Scientist: What is the starting design, and how does it sit on its target, a bacterial DUF2958 domain-containing protein?

The target sequence is MSRLLTEELSRSLPKLRAQERSEDPIVHAIFFFPLSDWKWFVTEGERNGNDVTFFGYVEGFEAELGHFTLSELGGVDIDGFKIERVEDFEPAPLQHCLELHSGRSRTSG

The starting 85-residue minibinder is EARLNFKNEEEKEEILRELFREFMRFLKPKYRERNEGSSPSSQIQFLQEFTDALAALVRALRDAPDEEEAKARPREVRDAVEAAQ

Folding the sequences together gives this model.
């Protein structure tokens, strides 16, 4: 179990390609890096050996869909700052999540 | 009136985020030059190549005695990264 991939998320997350025909797939988790505007909107995931492969929309240097892994995210540690998971997130369509969460990492304040 | 220290922790954190964001904008063209195709994995992997420099930047910004010193630190880190490339 990891801070990013809880048991609940692991059980509920659709397998890779399960939403490939959807024009607006459901986001099941949002990861973010607290010192930046980087976000990962996770729509799918599945175990791959001793790791987990995710699919989703990333807002980083580029904004794009694609794959990334739990180990890649978990390996980011910049002076103790790590990639975090939005708590109490309710799954919702990607477009809705982008309207509410995209952009700067400021809170609702 | 001289600037001696940050006025409060909230102001310091906001300055840290702005300066970190500026440094990430500095890195973006370097990422684009080194990657013919982009992917979420290649973005994370590129960021990880600069983990030590970014950690040094965070520490320098956190330890800066005032706003002027904090604003100088991103340039110093950028110069060090360029020299190492």
């Amino acid at each position: 179990m990891s801070r990013l991939l809880t048991e609940e998320l692991s059980r509920s997350l659709p397998k890779l390609r399960a939403q490939e025909r959807s024009e607006d797939p459901i986001v099941h988790a949002i990861f973010f890096f607290p010192l930046s505007d980087w976000k990962w909107f996770v729509t799918e995931g599945e175990r791959n050996g001793n790791d987990v492969t995710f699919f989703g929309y990333v807002e980083g240097f580029e904004a794009e869909l694609g794959h990334f892994t739990l180990s890649e995210l978990g390996g980011v540690d910049i002076d103790g700052f790590k990639i975090e998971r939005v708590e109490d997130f309710e799954p919702a369509p990607l477009q809705h999540c982008l309207e509410l969460h995209s952009g700067r990492s400021r809170t609702s304040g | 009136e001289a600037r001696l220290n940050f006025k409060n922790e909230e102001e310091k954190e906001e300055i840290l985020r702005e300066l970190f964001r500026e440094f990430m904008r500095f890195l973006k063209p370097k990422y684009r030059e080194r990657n013919e195709g982009s992917s979420p994995s290649s973005q994370i992997q590129f960021l990880q190549e600069f983990t030590d420099a970014l950690a040094a930047l965070v520490r320098a910004l956190r330890d800066a005695p005032d706003e002027e010193e904090a604003k100088a630190r991103p340039r110093e880190v950028r110069d060090a990264v360029e020299a190492a490339q």

Colleague: It binds through its first two helices and their connecting loop. Helix 1 lies against the target's Phe33 to Trp38 and Phe61. The loop and early helix 2 hydrogen-bond to the target's Glu64 and Glu72, and the far end of helix 2 meets its Ile78, Asp79 and Phe81. All structures and changes in binding here are computed, not measured. Each round alters the binder and is compared with the baseline, the best design so far.

Scientist: Are Arg17 to Tyr and Tyr31 to Leu likely to reinforce the interaction?

Colleague: No, it is likely left as is, so the baseline stays. Arg17 hydrogen-bonds to the target's Pro34 backbone, whereas tyrosine lies along target residues Leu35 to Asp37 and Arg104, bonding to Asp37. Leu31 keeps the old contact with the target's Phe61. The binder's Arg21 loses its salt bridge to Asp37, so gains and losses may cancel.

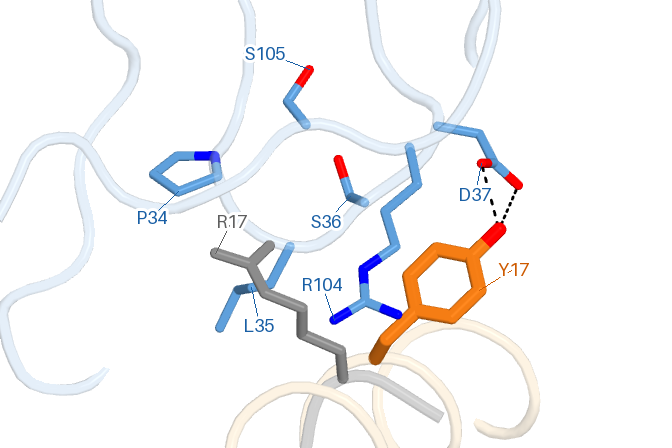
Arg17 to Tyr near the target's Pro34 to Asp37 and Arg104, with the old side chain gray, the new one orange and target residues blue. Dashes in these pictures mark polar contacts in a single prediction; a bond that most other predictions lack is treated as absent in the text.

Scientist: What do Glu18 to Asp and Ser39 to Met do to engagement?

Colleague: They probably weaken it. Glu18 only grazes the target's Arg104, and Ser39 bonds through its backbone to the target's Glu64. Neither replacement makes a steady contact, and the binder's Ser38 also lets go of Glu64. A loosened loop may be the cost.

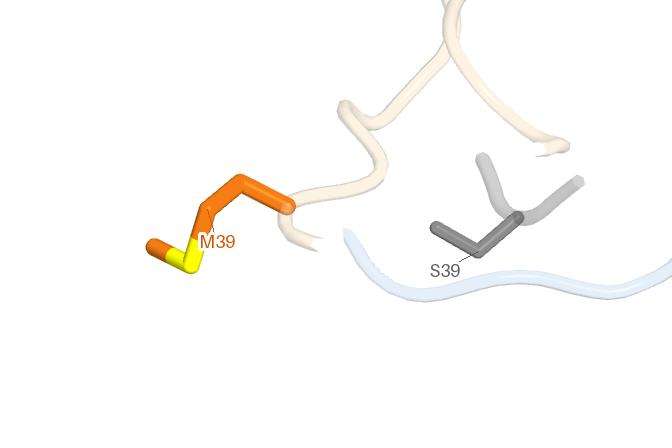
Ser39 to Met, with the old binder laid onto the new pose and no target residue close enough to draw.

Scientist: Tighter or looser after Ile44 to Met and Leu54 to Val?

Colleague: Looser, by prediction. Ile44 nestles against the target's Trp40, Glu72 and Leu73. The flexible methionine keeps Trp40 and reaches Trp38 but leaves the others, perhaps fitting less snugly. Val54 still meets the target's Ile78, though its smaller size could also matter.

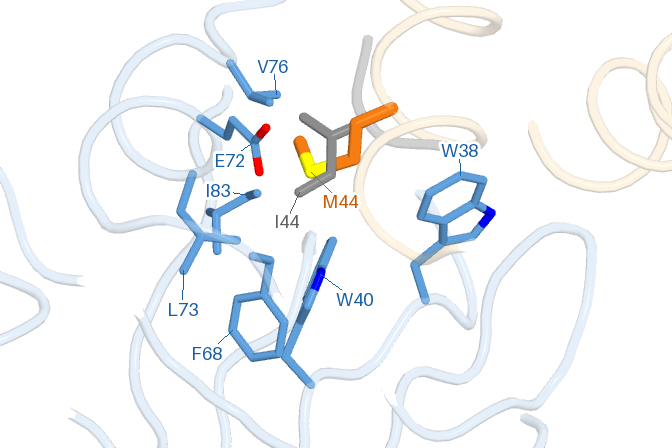
Ile44 to Met among the target's Trp38, Trp40, Glu72 and Leu73.

Scientist: True or false: Met24 to Leu with Ile44 to Ser would boost affinity.

Colleague: False; predicted affinity falls sharply. Leu24 preserves methionine's contacts with the target's Trp38 and Phe61. Ser44 gives up isoleucine's packing for a hydrogen bond to the target's Trp40, and the binder's loop loses its bonds to the target's Glu64. A small polar group seems a poor filling for this largely hydrophobic site.

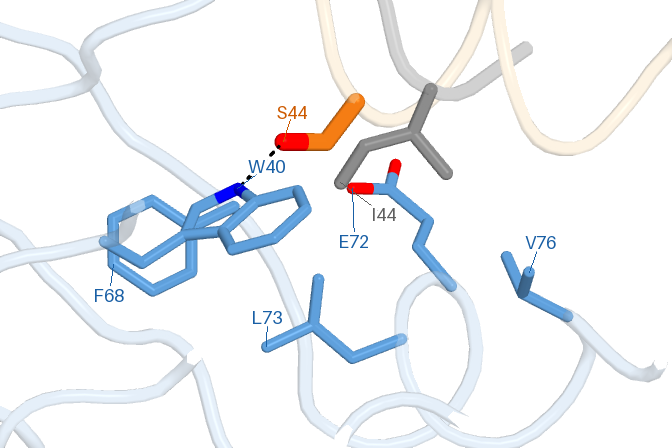
Ile44 to Ser beside the target's Trp40, Phe68 and Leu73.

Scientist: Any binding penalty from Leu27 to Asn and Ser38 to Gly?

Colleague: Yes, a penalty is predicted. Asn27 still touches the target's Phe61, but a polar amide is a less natural partner for the ring than leucine. Glycine lacks the hydroxyl of Ser38, and the hydrogen bond to the target's Glu64 disappears. Either could be responsible.

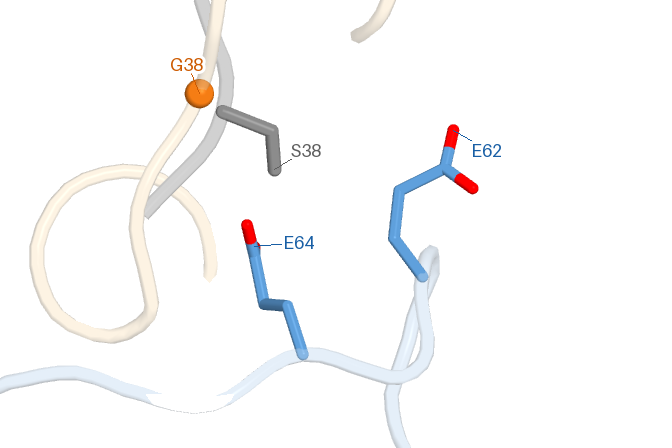
Ser38 to Gly near the target's Glu62 and Glu64.

Scientist: Would Arg17 to Phe and Gln45 to Asn reinforce the interaction?

Colleague: It likely stays much the same. Phe17 trades the bond to the target's Pro34 for packing along Leu35 to Asp37. The shorter Asn45 loses glutamine's hydrogen bond to the target's Glu72. Either those bonds are dispensable or the ring compensates.

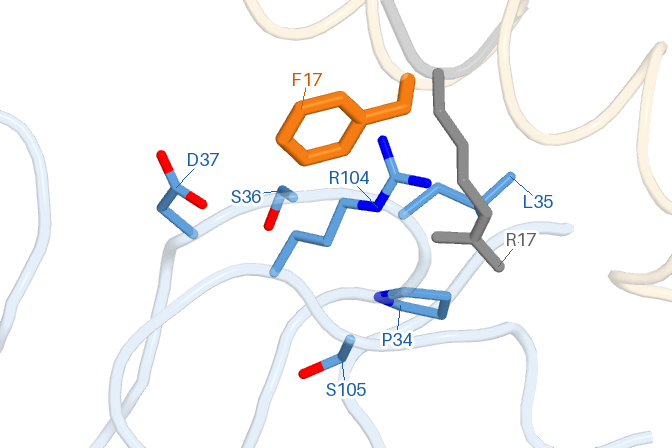
Arg17 to Phe alongside the target's Pro34 to Asp37.

Scientist: Predict the consequence of Ser41 to Asp and Phe46 to Met.

Colleague: Probably weaker engagement. Ser41 bonds to the target's His67 backbone and Glu72, while aspartate holds neither, plausibly because the acidic surface repels it. The binder's loop also loses the target's Glu64. Met46 retains phenylalanine's contact with the target's Phe61.

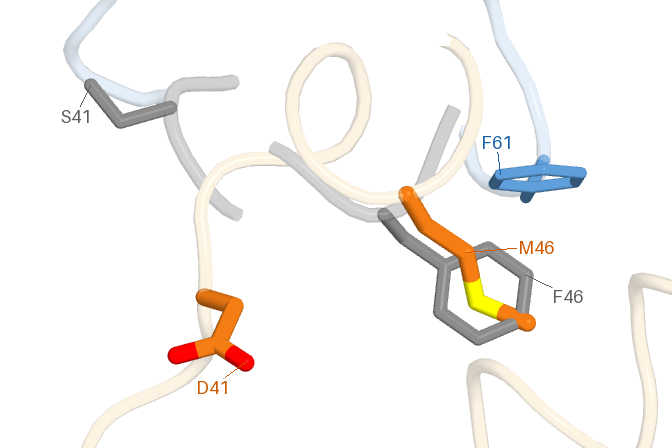
Ser41 to Asp and Phe46 to Met with the target's Phe61, the old binder laid onto the new pose.

Scientist: Is binding tighter or looser with Met24 to Phe and Leu54 to His?

Colleague: It is modelled as looser. Met24 touches the target's Trp38 and Phe61; the rigid phenylalanine leaves Phe61 and gains Phe33 and Ser36. The binder's Arg17 and Arg21 lose their polar links, suggesting that helix 1 is nudged aside. His54 stays on the target's Ile78, though it is more polar than leucine.

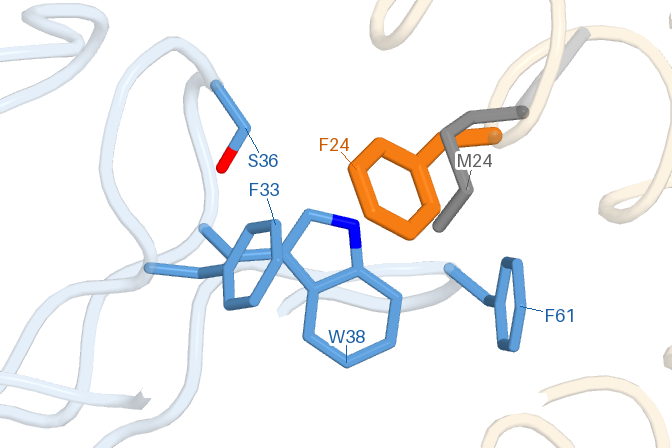
Met24 to Phe among the target's Phe33, Ser36, Trp38 and Phe61.

Scientist: True or false: affinity rises with Arg17 to Leu and Leu27 to Tyr.

Colleague: False; computed affinity goes down. Leu17 replaces the bond to the target's Pro34 with packing on Leu35 and Ser36. Tyr27 scarcely reaches the target's Phe61, on which leucine rests. Since earlier rounds tolerate losing Arg17, I suspect position 27.

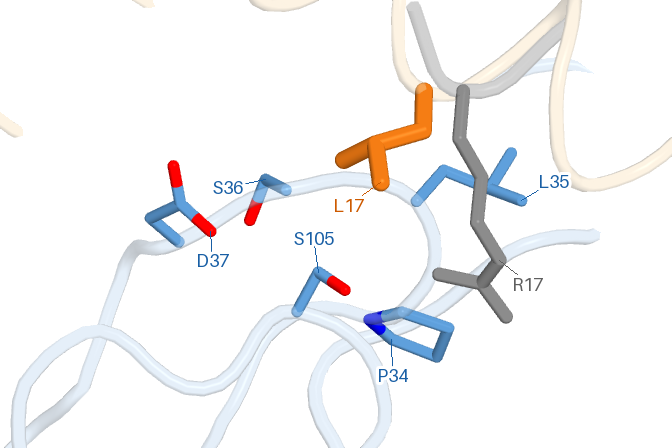
Arg17 to Leu beside the target's Pro34, Leu35 and Ser36.

Scientist: Is there a penalty for Phe20 to Ile and Ser39 to Lys?

Colleague: None is predicted, and no bonus either, so the baseline stands. Phe20 spans the target's Phe33, Leu35, Ser36 and Ile78, while isoleucine keeps only Leu35. Lys39 preserves the backbone bond to the target's Glu64. The contacts don't explain why the lost packing costs so little.

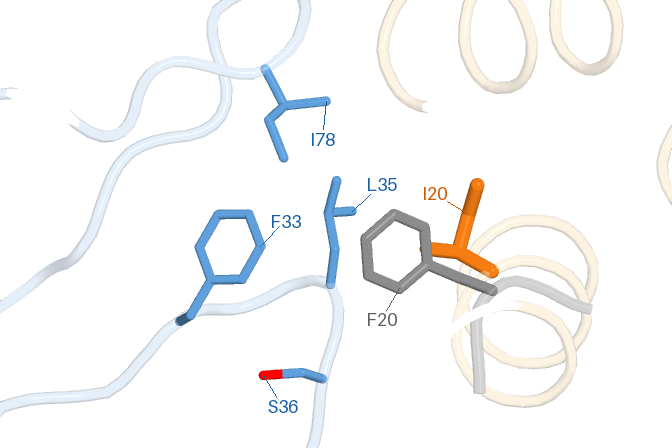
Phe20 to Ile with the target's Phe33, Leu35, Ser36 and Ile78.

Scientist: Is the interaction likely to be reinforced by Pro40 to Ala and Arg62 to Lys?

Colleague: Yes, likely reinforced, and this becomes the baseline. Ala40 keeps proline's contacts with the target's Val58, Gly66 and Phe68 but drops Glu64 and Leu65. Lys62, like arginine, pairs with the target's Asp79 and rests on Phe81. The binder's Ile44 now reaches the target's Phe68, and its Gln48 bonds to the target's Glu72 backbone, although its Ser39 releases Glu64. Removing the proline ring may let helix 2 settle, but neither substitution is tested alone.

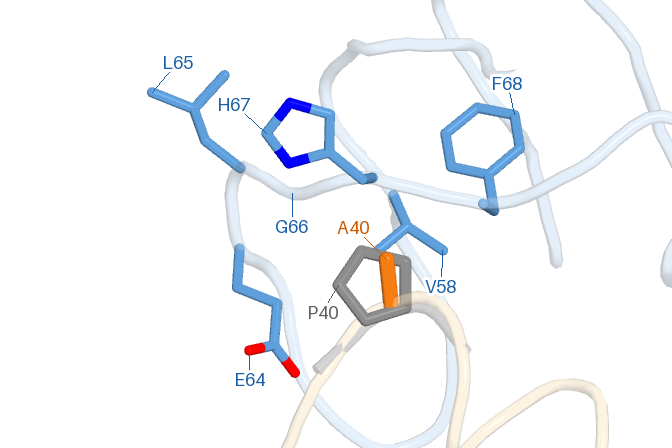
Pro40 to Ala against the target's Val58 and Glu64 to Phe68.

Scientist: What should Ile44 to Val do to engagement?

Colleague: Probably weaken it. Valine keeps the target's Trp40, Glu72 and Leu73 but falls short of Phe68. This substitution comes alone, so the site appears sensitive to losing even one carbon.

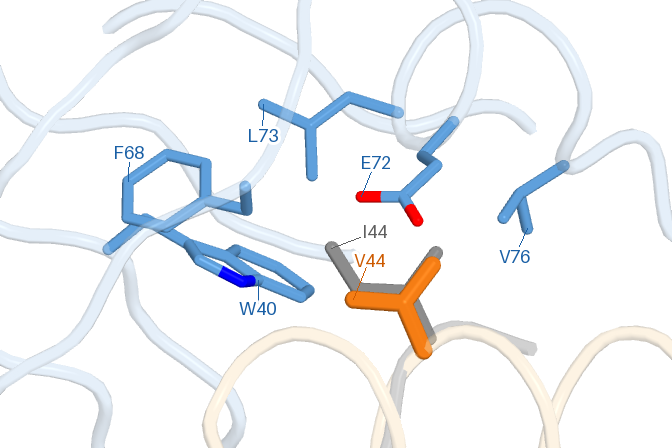
Ile44 to Val among the target's Trp40, Phe68, Glu72 and Leu73.

Scientist: Tighter or looser after Gln43 to Leu and Gln48 to Lys?

Colleague: Far looser, in the prediction. Gln43 hydrogen-bonds to the target's Glu64 and the backbone of Phe61 and Glu62. Leucine packs against the target's Trp38, Gly60 and Phe61 but cannot make those bonds, probably leaving polar groups unsatisfied. Lys48 also gives up the bond to the target's Glu72 backbone and merely touches Gly75.

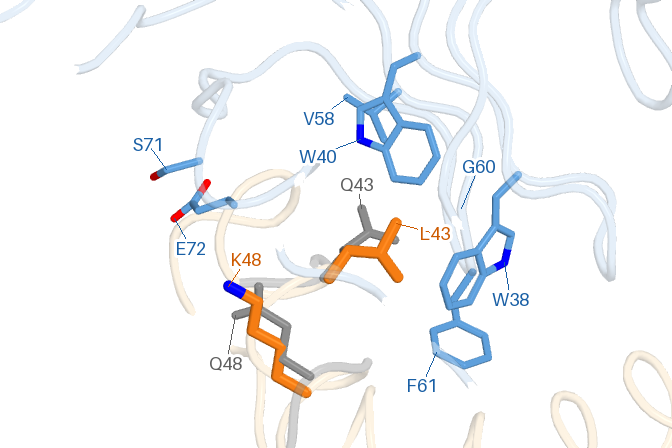
Gln43 to Leu and Gln48 to Lys near the target's Trp38, Gly60, Phe61 and Glu72.

Scientist: True or false: Arg17 to Met with Ile44 to Trp would boost affinity.

Colleague: False; a large drop is expected. Met17 keeps arginine's contact with the target's Leu35 but loses the Pro34 bond. Trp44 loses the target's Phe68 while adding Trp38, Val76, Ile83 and a bond to the Glu72 backbone. The binder's Gln48 and Ala55 lose contacts, so the bulky ring may prop helix 2 away. Touching more residues need not mean fitting better.

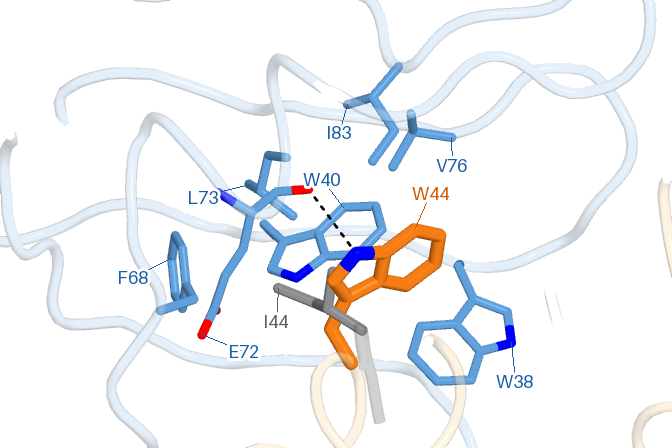
Ile44 to Trp among the target's Trp38, Trp40, Phe68, Val76 and Ile83.

Scientist: Any penalty from Gln48 to Leu?

Colleague: Neither penalty nor bonus is predicted, and glutamine stays. Leucine exchanges the bond to the target's Glu72 backbone for packing on Gly75 and Val76. That bond seems replaceable, which points toward Gln43 as the larger loss when both glutamines change.

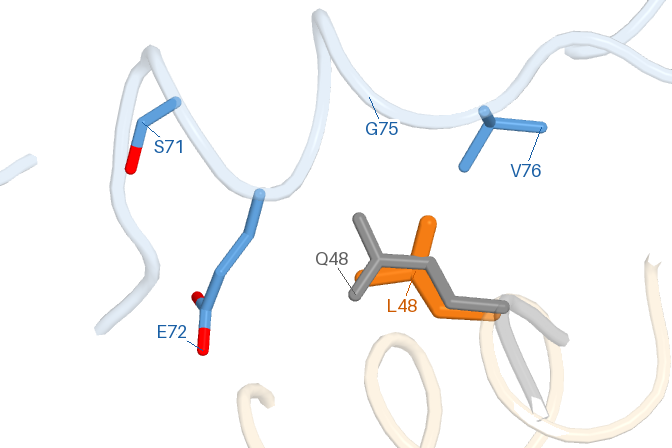
Gln48 to Leu near the target's Glu72, Gly75 and Val76.

Scientist: Would Gln45 to Tyr and Val58 to Tyr reinforce the interaction?

Colleague: No, it is likely undermined, and badly. Tyr45 still bonds to the target's Glu72, and Tyr58 meets the target's Asp79 and Phe81 as valine does. The binder's Lys62 comes off Phe81, hinting at crowding, but the contacts hardly account for so large a drop.

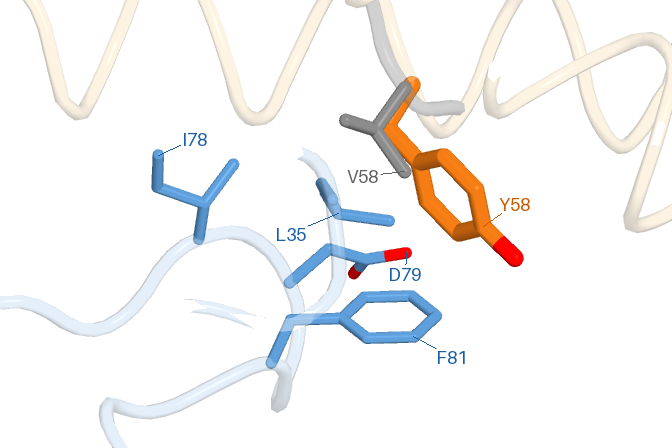
The binder's Val58 to Tyr beside the target's Ile78, Asp79 and Phe81.

Scientist: Predict the consequence of Ala55 to Thr.

Colleague: Probably stronger engagement, and it joins the baseline. Threonine keeps alanine's packing on the target's Asp79 and adds a hydrogen bond to that residue's backbone. Its hydroxyl plausibly explains the gain, adding a polar link with little extra bulk.

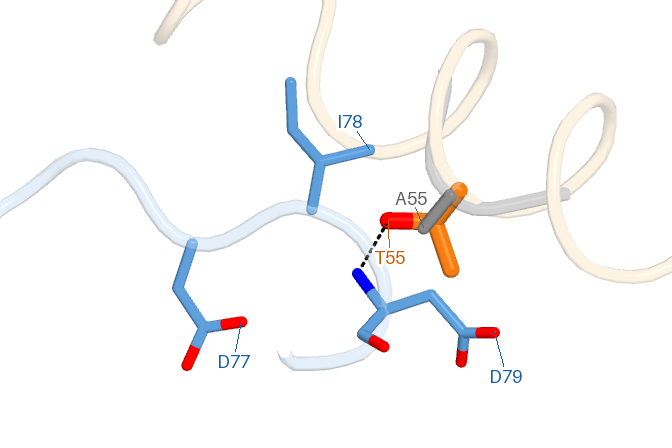
Ala55 to Thr next to the target's Asp77, Ile78 and Asp79.

Scientist: Tighter or looser after Arg59 to Lys and Lys71 to Arg?

Colleague: Tighter, as modelled, and both are kept. Lys59 maintains arginine's packing and salt bridge with the target's Asp79. Position 71, on the binder's third helix, has no steady target contact with either side chain. The binder's Glu18 even loses a salt bridge to the target's Arg104, so the contacts leave this gain unexplained.

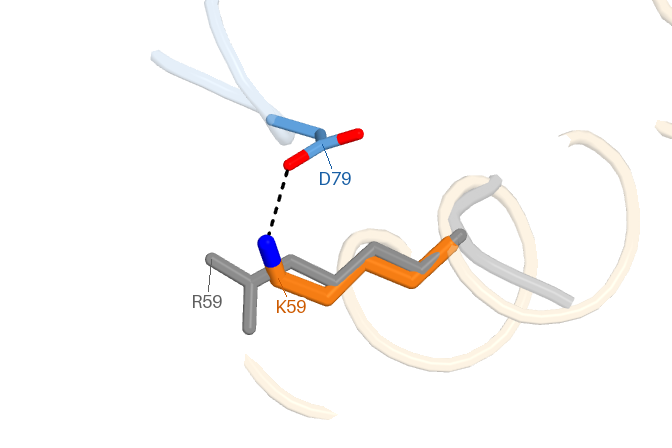
Arg59 to Lys facing the target's Asp79.

Scientist: Which design comes out best overall?

Colleague: The one carrying Pro40 to Ala, Ala55 to Thr, Arg59 to Lys, Arg62 to Lys and Lys71 to Arg. It is predicted to bind far better than the start, with a confidently modelled interface.

Its sequence is EARLNFKNEEEKEEILRELFREFMRFLKPKYRERNEGSSASSQIQFLQEFTDALTALVKALKDAPDEEEARARPREVRDAVEAAQ

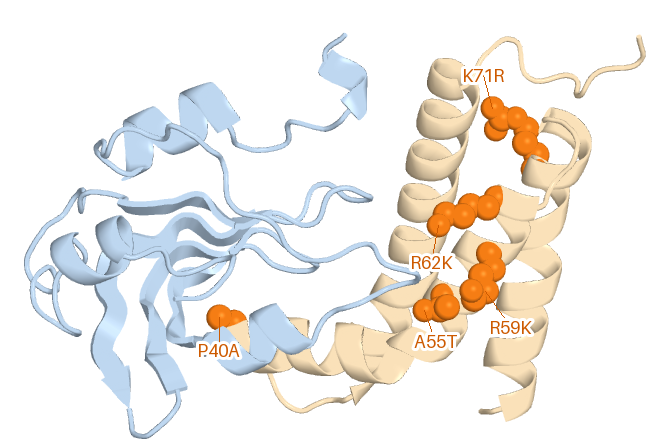
The whole final complex, with the target pale blue, the binder pale orange and side chains that differ from the start as orange spheres.

Scientist: So what does this target want from a binder?

Colleague: The predictions favor a closely fitted hydrophobic center with well-placed polar groups around it. Isoleucine at binder position 44 suits the site formed by the target's Trp40, Phe68 and Leu73; every design with another residue there fares worse. The binder's Met24, Leu27 and Phe46 supply nonpolar cover for the target's Phe61. Neutral hydrogen-bonding side chains at binder positions 38, 41 and 43 suit the target's Glu64, Glu72 and nearby backbone, with a small alanine at 40. Around the target's Asp79, the favored binder has threonine at 55, compact valine at 58 and lysines at 59 and 62.

Binder positions 17, 20 and 48 look more forgiving. The predictions argue against resizing 44 and, less certainly because those substitutions come in pairs, against an acid at 41, a purely hydrophobic residue at 43, and large rings at 24, 27 or 58.